Scientist: The target is a DUF771 domain-containing protein from Brochothrix thermosphacta: METEIEERLERIEERLKTIENMLKRQNLNNMTNWTVKDLAESTGRSTKYIKDRLVNNEVFMPKLESDGVVIYPEGVGGAININTKKMLHFIEENHSKIFGREVYK

The starting nanobody, numbered sequentially, is: QVQLVESGGGLVQSGDSLRLSCTASGRTISTYDIGWYRQAPGKRRELVADIKPDGSTNYADSVKGRFTISRDNTKDTVYLQMNSLKPEDTAVYYCNAWPKNEPGFYWGKGTQVTVSS

Computed backbone of the complex, before any changes:
């Protein structure tokens, strides 16, 4: 029936539009949410480095969550969601704390 | 190398006040970001309050209006005045000192605060 086909086309179009918006944000505005992998790639560091120094850092984590910079999963298997714009601002304000050399022995 | 020693914890009744002190040795900490954190059993450590070198402060919503952080740079000491204590404030309280321009930070060993109903 034409109606069934039209409904499926509308769903496909909505999904394509969603995908296009995601790609546009990543490519044009840099106004998307990031995974930890995306953040690591943008900084040129490993995901372990970024987790240790920033996203799961014991001092930063409460601030990142409270300010809505990072949404941490409540349960097992959830994904960390990073607000790109807020995170870039946070990095700018805390650059040497995140990327500076550690004091060593 | 900085060492942080917390003091002032104890067992008190609901509604009471306590003042925690965090005293640094080894280096002066006047240029450090200093914060109080707490951890109750089975929960993640959470920020309670922090104070920057310029004197600006930040508080967790759960303690606003009840707790006050302050610093005395002549004694290398940061205080947390805790008023109107509730059983929910029961935790080990930790001092953190973070130097201005490096990734390393220091924790104290913690002081227990227990508030009975």
């Amino acid at each position: 029936m034409e109606t069934e086909i039209e409904e499926r086309l509308e769903r496909i179009e909505e999904r394509l539009k969603t995908i296009e918006n995601m790609l546009k944000r990543q490519n044009l505005n840099n106004m998307t949410n990031w995974t930890v992998k995306d953040l690591a790639e943008s900084t040129g560091r490993s995901t372990k480095y970024i987790k240790d120094r920033l996203v799961n850092n014991e001092v930063f984590m409460p601030k990142l969550e409270s300010d809505g910079v990072v949404i941490y999963p409540e349960g097992v298997g959830g994904a960390i969601n990073i607000n790109t714009k807020k995170m870039l601002h946070f990095i700018e304000e805390n650059h040497s704390k995140i990327f500076g050399r550690e004091v060593y022995k | 190398q900085v060492q942080l020693v917390e003091s002032g914890g104890g067992l008190v009744q609901s509604g009471d006040s306590l003042r925690l002190s965090c005293t640094a040795s080894g280096r002066t900490i006047s240029t450090y970001d200093i914060g109080w954190y707490r951890q109750a059993p089975g929960k993640r450590r959470e920020l309670v309050a922090d104070i920057k070198p310029d004197g600006s402060t930040n508080y967790a919503d759960s303690v606003k209006g009840r707790f006050t952080i302050s610093r005395d740079n002549t004694k290398d000491t940061v205080y947390l005045q805790m008023n109107s204590l509730k059983p929910e404030d029961t935790a080990v309280y930790y001092c953190n000192a973070w130097p201005k321009n490096e990734p390393g930070f220091y924790w104290g060993k913690g002081t227990q605060v227990t508030v009975s109903s």

Where does it sit?

Colleague: Its CDR3 loop and framework cover target Val59, Phe60 and Pro62, while binder Asp33 and Asp50 form salt bridges with target Lys97 and Lys63. All structures and outcomes here are computed, not measured.

Scientist: I'll name binder residues as mutation sites and target residues as their partners. In CDR3, will arginine in place of Pro99, tyrosine in place of Glu102 and lysine in place of Pro103 strengthen engagement? The first two graze Lys97; Pro103 rests against Arg53 and Gly100 through Glu102.

Colleague: No, predicted binding weakens, with no reliable pose. Added positive charge may suit this lysine- and arginine-bearing patch poorly.

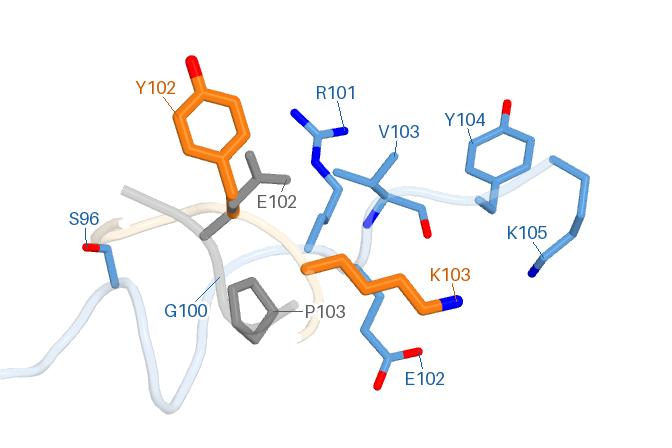
Mutations to Lys103 and Tyr102 near target Arg101 and Glu102, with old side chains gray, new ones orange and target residues blue. Dashes in these pictures mark polar contacts in a single prediction; some don't hold up in repeat predictions, and the text doesn't count them.

Scientist: Comment on glutamate in place of Asp33, alanine in place of Pro103 and asparagine in place of Phe105. Asp33 in CDR1 pairs with Lys97, Pro103 meets Arg53, and Phe105 covers Val59.

Colleague: They disfavour predicted binding and leave the placement uncertain. Polar asparagine may cover valine poorly.

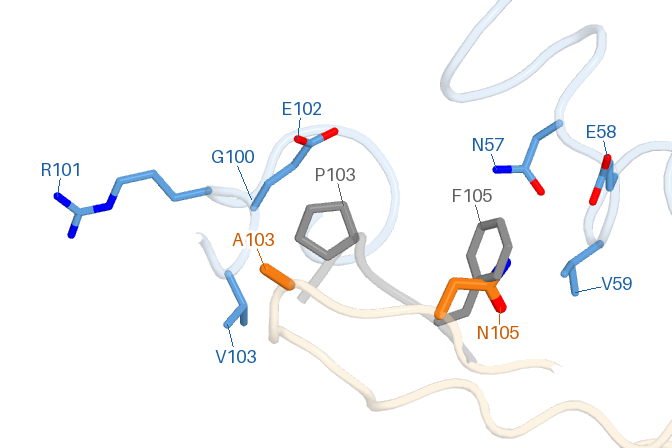
Mutations to Asn105 and Ala103 near target Val59 and Arg101.

Scientist: Do leucine in place of Asp33, Lys97's partner, and aspartate in place of Asn96, which brushes Val59, make a weaker binder?

Colleague: Yes, weaker in the prediction, without a dependable pose. Leucine cannot form the salt bridge, and aspartate may put charge beside a hydrophobic residue.

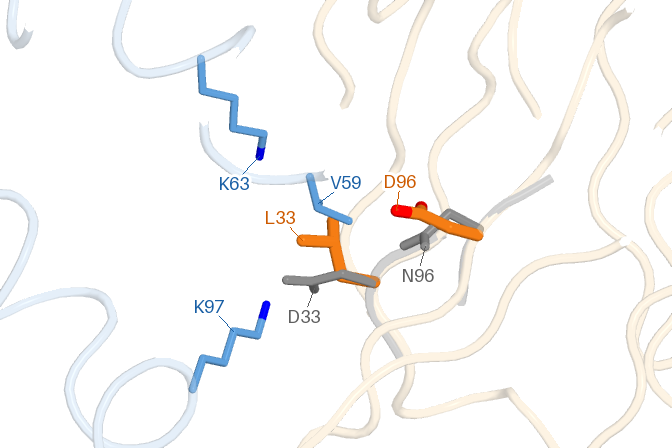
Mutations to Leu33 and Asp96 near target Val59 and Lys97.

Scientist: Will serine in place of Asp33, alanine in place of Lys100 and aspartate in place of Asn101 tighten binding? Asp33 pairs with Lys97; the others skim Ser96.

Colleague: No, it is expected to loosen, and no clear pose emerges. The lost charge pair may contribute.

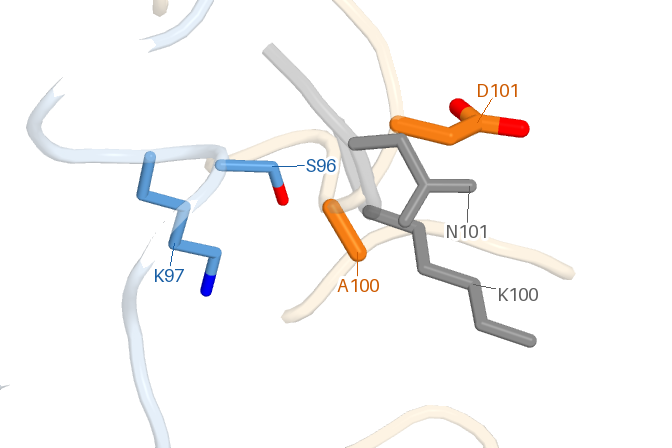
Mutations to Asp101 and Ala100 near target Ser96 and Lys97.

Scientist: Assess alanine in place of Trp98, arginine in place of Glu102 and valine in place of Pro103. Trp98 lies against Asn57, Val59, Phe60 and Lys97, Glu102 grazes Lys97, and Pro103 meets Arg53.

Colleague: They disfavour modelled binding, and the docking is uncertain. Removing the broad indole ring probably sacrifices packing.

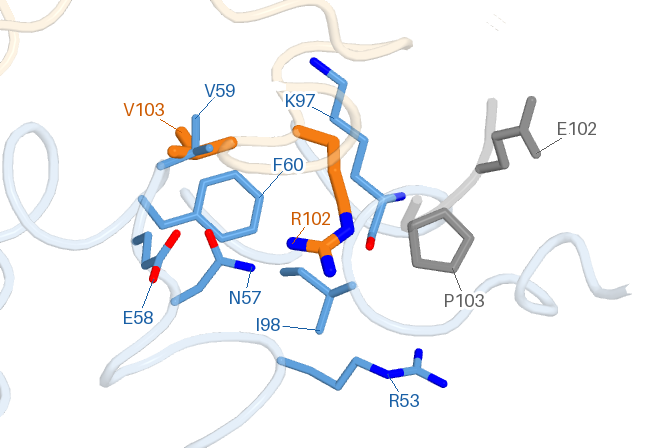
Mutations to Val103 and Arg102 near target Arg53 and Lys97.

Scientist: Do glutamate in place of Asp50, tyrosine in place of Asn101 and aspartate in place of Pro103 weaken it? Asp50 in CDR2 pairs with Lys63, Asn101 skims Ser96, and Pro103 meets Arg53.

Colleague: No, it is predicted to be stronger, becoming the best design so far. Binder Tyr101 lies against target Glu92 and Glu93, with a backbone-to-backbone hydrogen bond to Glu93. Binder Asp103 hydrogen-bonds to target Ser96 and Tyr104. Binder Glu50 keeps the salt bridge, though near like-charged target Asp67, which binder Lys52 now pairs with. Better anchoring of CDR3 may explain the gain, but no mutation is isolated.

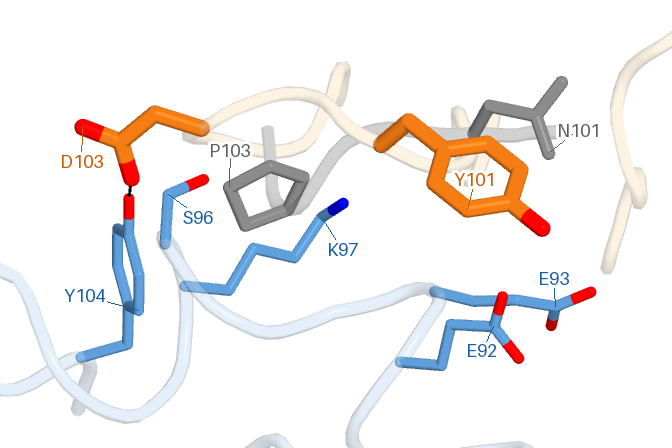
Mutations to Asp103 and Tyr101 near target Glu92, Glu93, Ser96 and Tyr104.

Scientist: From that design, will alanine in place of Lys100 and glycine in place of Tyr101 strengthen engagement? Both old residues contact Glu93, the lysine through a salt bridge.

Colleague: No, predicted binding is far weaker, with no trustworthy pose. Losing both side chains plausibly releases the loop from that helix.

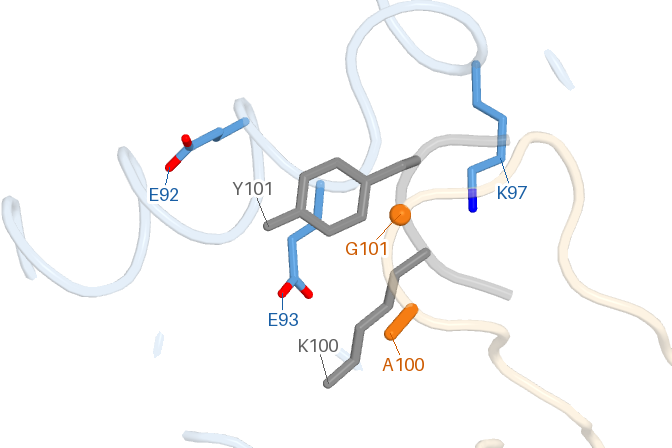
Mutations to Gly101 and Ala100 near target Glu92 and Glu93.

Scientist: Consider arginine in place of Glu50, tyrosine in place of Asn58 and arginine in place of Lys100. Glu50 pairs with Lys63, Asn58 brushes Ser66 and Asp67, and Lys100 pairs with Glu93.

Colleague: They strongly disfavour computed binding, leaving the placement unresolved. Binder Arg50 may repel target Lys63.

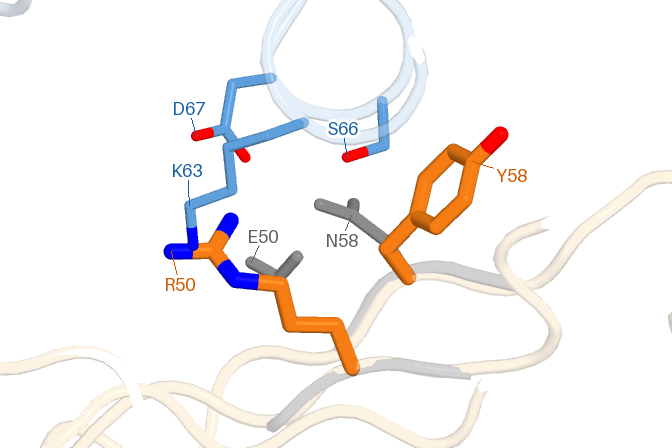
Mutations to Arg50 and Tyr58 near target Lys63 and Asp67.

Scientist: Do arginine in place of Tyr101, methionine in place of Glu102 and isoleucine in place of Asp103 weaken it? Tyr101 covers Glu92 and Glu93; the others hydrogen-bond to Ser96, and respectively Lys97 and Tyr104.

Colleague: Yes, greatly, in a prediction with no settled pose. Hydrophobic side chains may suit this polar patch poorly.

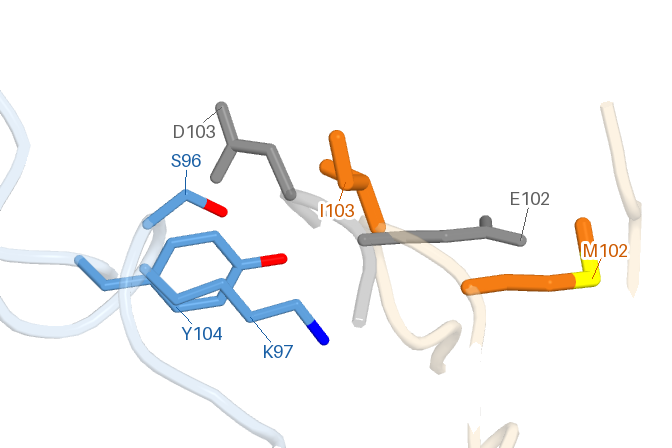
Mutations to Met102 and Ile103 near target Ser96, Lys97 and Tyr104.

Scientist: Will asparagine in place of Glu50, glutamine in place of Trp98 and asparagine in place of Glu102 tighten binding? Glu50 pairs with Lys63, Trp98 now meets Phe60, Lys63, Phe90 and Asn94, and Glu102 bonds to Ser96 and Lys97.

Colleague: No, much looser binding is expected, without a credible pose. Losing aromatic packing and two negative charges near target lysines could explain it.

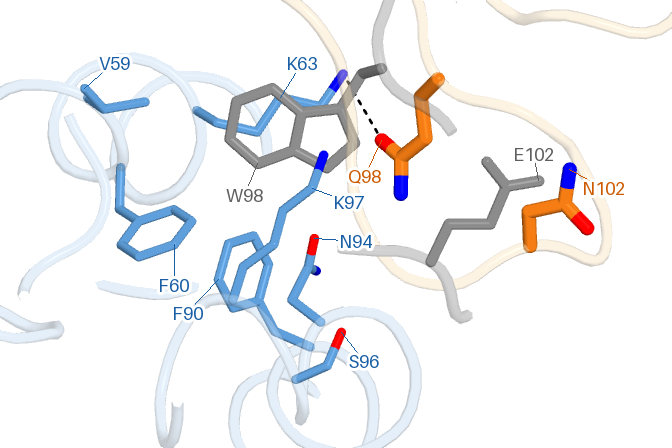
Mutations to Gln98 and Asn102 near target Phe60, Phe90 and Lys97.

Scientist: Comment on phenylalanine in place of Tyr32, valine in place of Ile34 and leucine in place of Phe105. The CDR1 pair makes no lasting contact; Phe105 touches Val59, Phe60, Lys97 and Tyr104.

Colleague: They favour predicted binding, making this the best design so far. Binder Leu105 retains only target Tyr104, binder Pro99 gains packing against target Lys97, and the CDR1 pair stays clear. The contacts don't readily explain the gain.

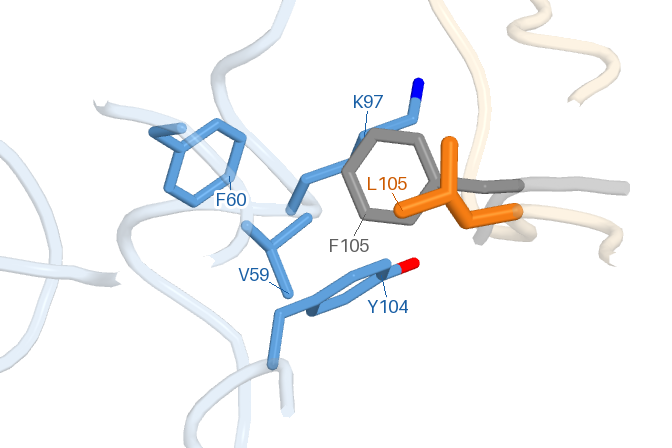
Mutation to Leu105 near target Val59, Phe60 and Tyr104.

Scientist: Do arginine in place of Lys100 and tyrosine in place of Asp103 weaken that design? Lys100 rests against Glu93, and Asp103 has a backbone hydrogen bond with Ser96.

Colleague: Yes, modelled binding is far weaker and the placement uncertain. Arginine preserves the charge, so shape or the lost aspartate may matter.

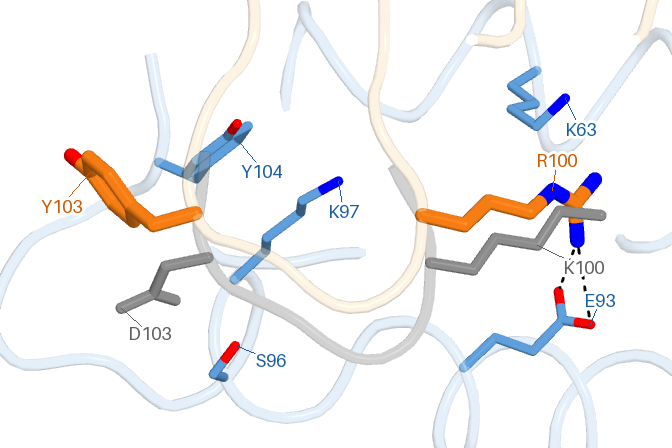
Mutations to Tyr103 and Arg100 near target Glu93 and Ser96.

Scientist: Will isoleucine in place of Asp33, glutamate in place of Asn58 and arginine in place of Tyr101 strengthen engagement? Asp33 now pairs with Lys63, Asn58 hydrogen-bonds to Asp67, and Tyr101 covers Glu92 and Glu93.

Colleague: No, predicted binding drops sharply, with no reliable docking. Binder Glu58 may repel target Asp67, and arginine may not reproduce tyrosine's flat packing, despite the acidic neighbours.

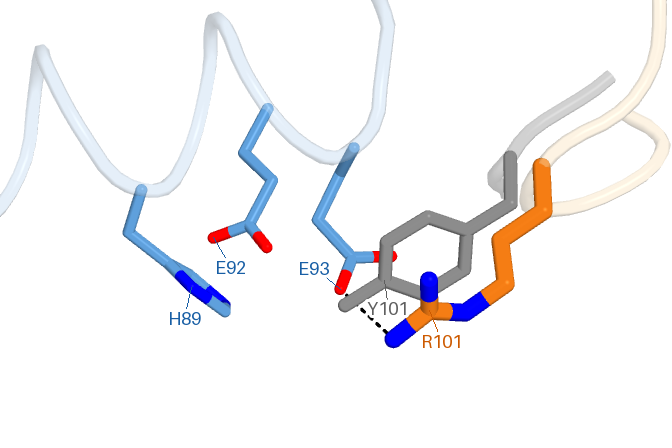
Mutation to Arg101 near target Glu92 and Glu93.

Scientist: Assess isoleucine in place of Pro99 and phenylalanine in place of Leu105. Pro99 has packing and a backbone hydrogen bond with Lys97; Leu105 touches Tyr104.

Colleague: They favour computed binding, giving the best design so far in a shifted pose. Binder Ile99 keeps the hydrogen bond. Binder Phe105 contacts target Val59, Phe60, Lys63, Phe90, Lys97 and Tyr104, with a backbone hydrogen bond to the last. Binder Arg44 and Arg45 reach target Glu65 and Pro62, while binder Asp33 loses its salt bridge and Trp98 trades target Phe60 for Glu93. The ring probably fills this largely hydrophobic patch better, though leucine's earlier showing suggests context matters.

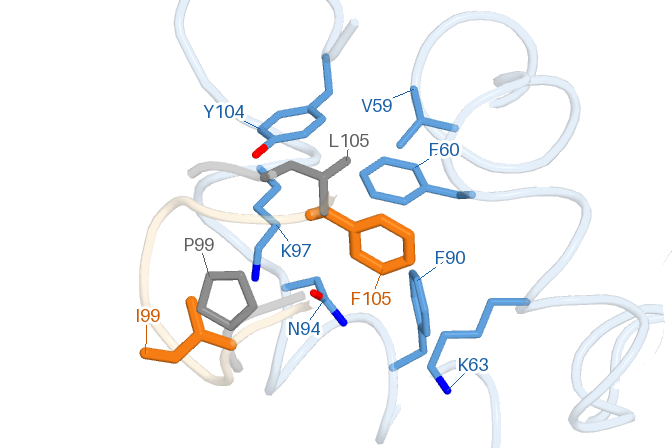
Mutations to Phe105 and Ile99 near target Phe60, Phe90, Lys97 and Tyr104.

Scientist: Do aspartate in place of Glu50, proline in place of Ile99 and proline in place of Asp103 weaken this one? Glu50 only grazes Lys63; Ile99 and Asp103 hydrogen-bond to Lys97 and Tyr104, respectively.

Colleague: Yes, it is predicted to be much weaker, with no convincing pose. Prolines restrict the backbone and cannot donate hydrogen bonds, perhaps disrupting this loop arrangement.

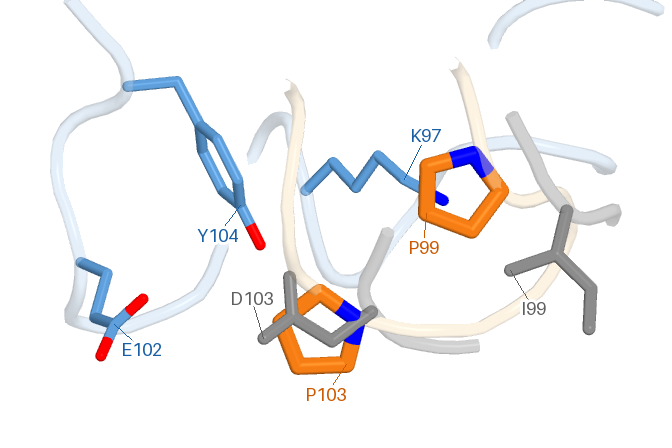
Mutations to Pro103 and Pro99 near target Lys97 and Tyr104.

Scientist: Will histidine in place of Tyr101, glycine in place of Asp103 and leucine in place of Phe105 tighten binding? Tyr101 covers Glu92 and Glu93, Asp103 bonds to Tyr104, and Phe105 fills the patch around Phe60.

Colleague: No, far weaker binding is expected. Binder His101 and Gly103 make backbone hydrogen bonds with target Glu93 and Lys97, but the tyrosine's packing disappears, and binder Leu105 reaches only target Val59 and Lys63. Reduced aromatic packing is a likely cause.

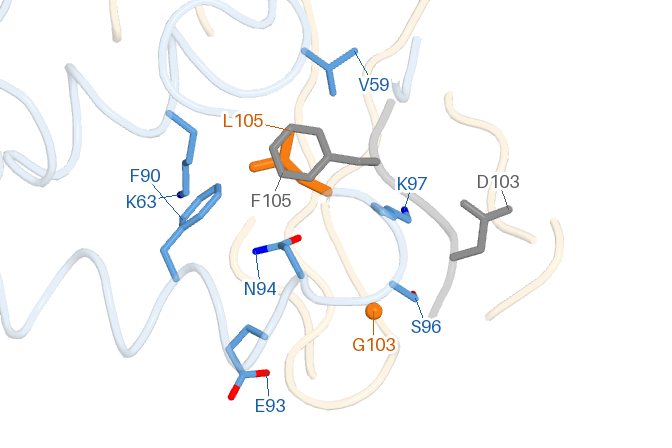
Mutations to Leu105 and Gly103 near target Val59, Lys63 and Lys97.

Scientist: Which design is best overall?

Colleague: The one carrying Phe32, Val34, Glu50, Ile99, Tyr101 and Asp103, with Phe105 restored. It has a confident interface and far better predicted binding than the start: QVQLVESGGGLVQSGDSLRLSCTASGRTISTFDVGWYRQAPGKRRELVAEIKPDGSTNYADSVKGRFTISRDNTKDTVYLQMNSLKPEDTAVYYCNAWIKYEDGFYWGKGTQVTVSS

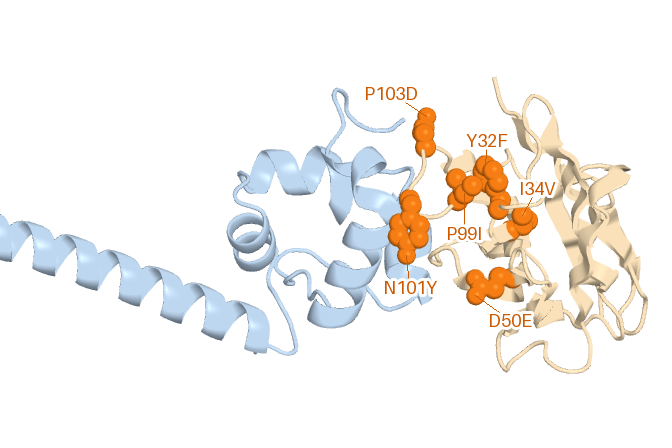
The final complex, with the target pale blue, the binder pale orange and side chains differing from the start as orange spheres.

Scientist: What does this target want?

Colleague: The predictions favour an aromatic CDR3: binder Phe105 against target Val59, Phe60, Phe90 and Tyr104, Trp98 against target Lys63 and Asn94, and Tyr101 over target Glu92 and Glu93. They also favour polar anchors, with binder Lys100 pairing with target Glu93, Asp103 bonding to target Tyr104, and Ile99 and Glu102 making backbone hydrogen bonds with target Lys97. From the framework, Arg44 pairs with target Glu65, Tyr37 bonds to target Lys63, and Trp107 covers target Val59 and Pro62.

They disfavour designs that remove the rings at binder 98 or 101, replace Lys100 or Asp103, or lose the negative charge at 33 or 50. Since every design combines mutations, these single-position preferences remain inferences.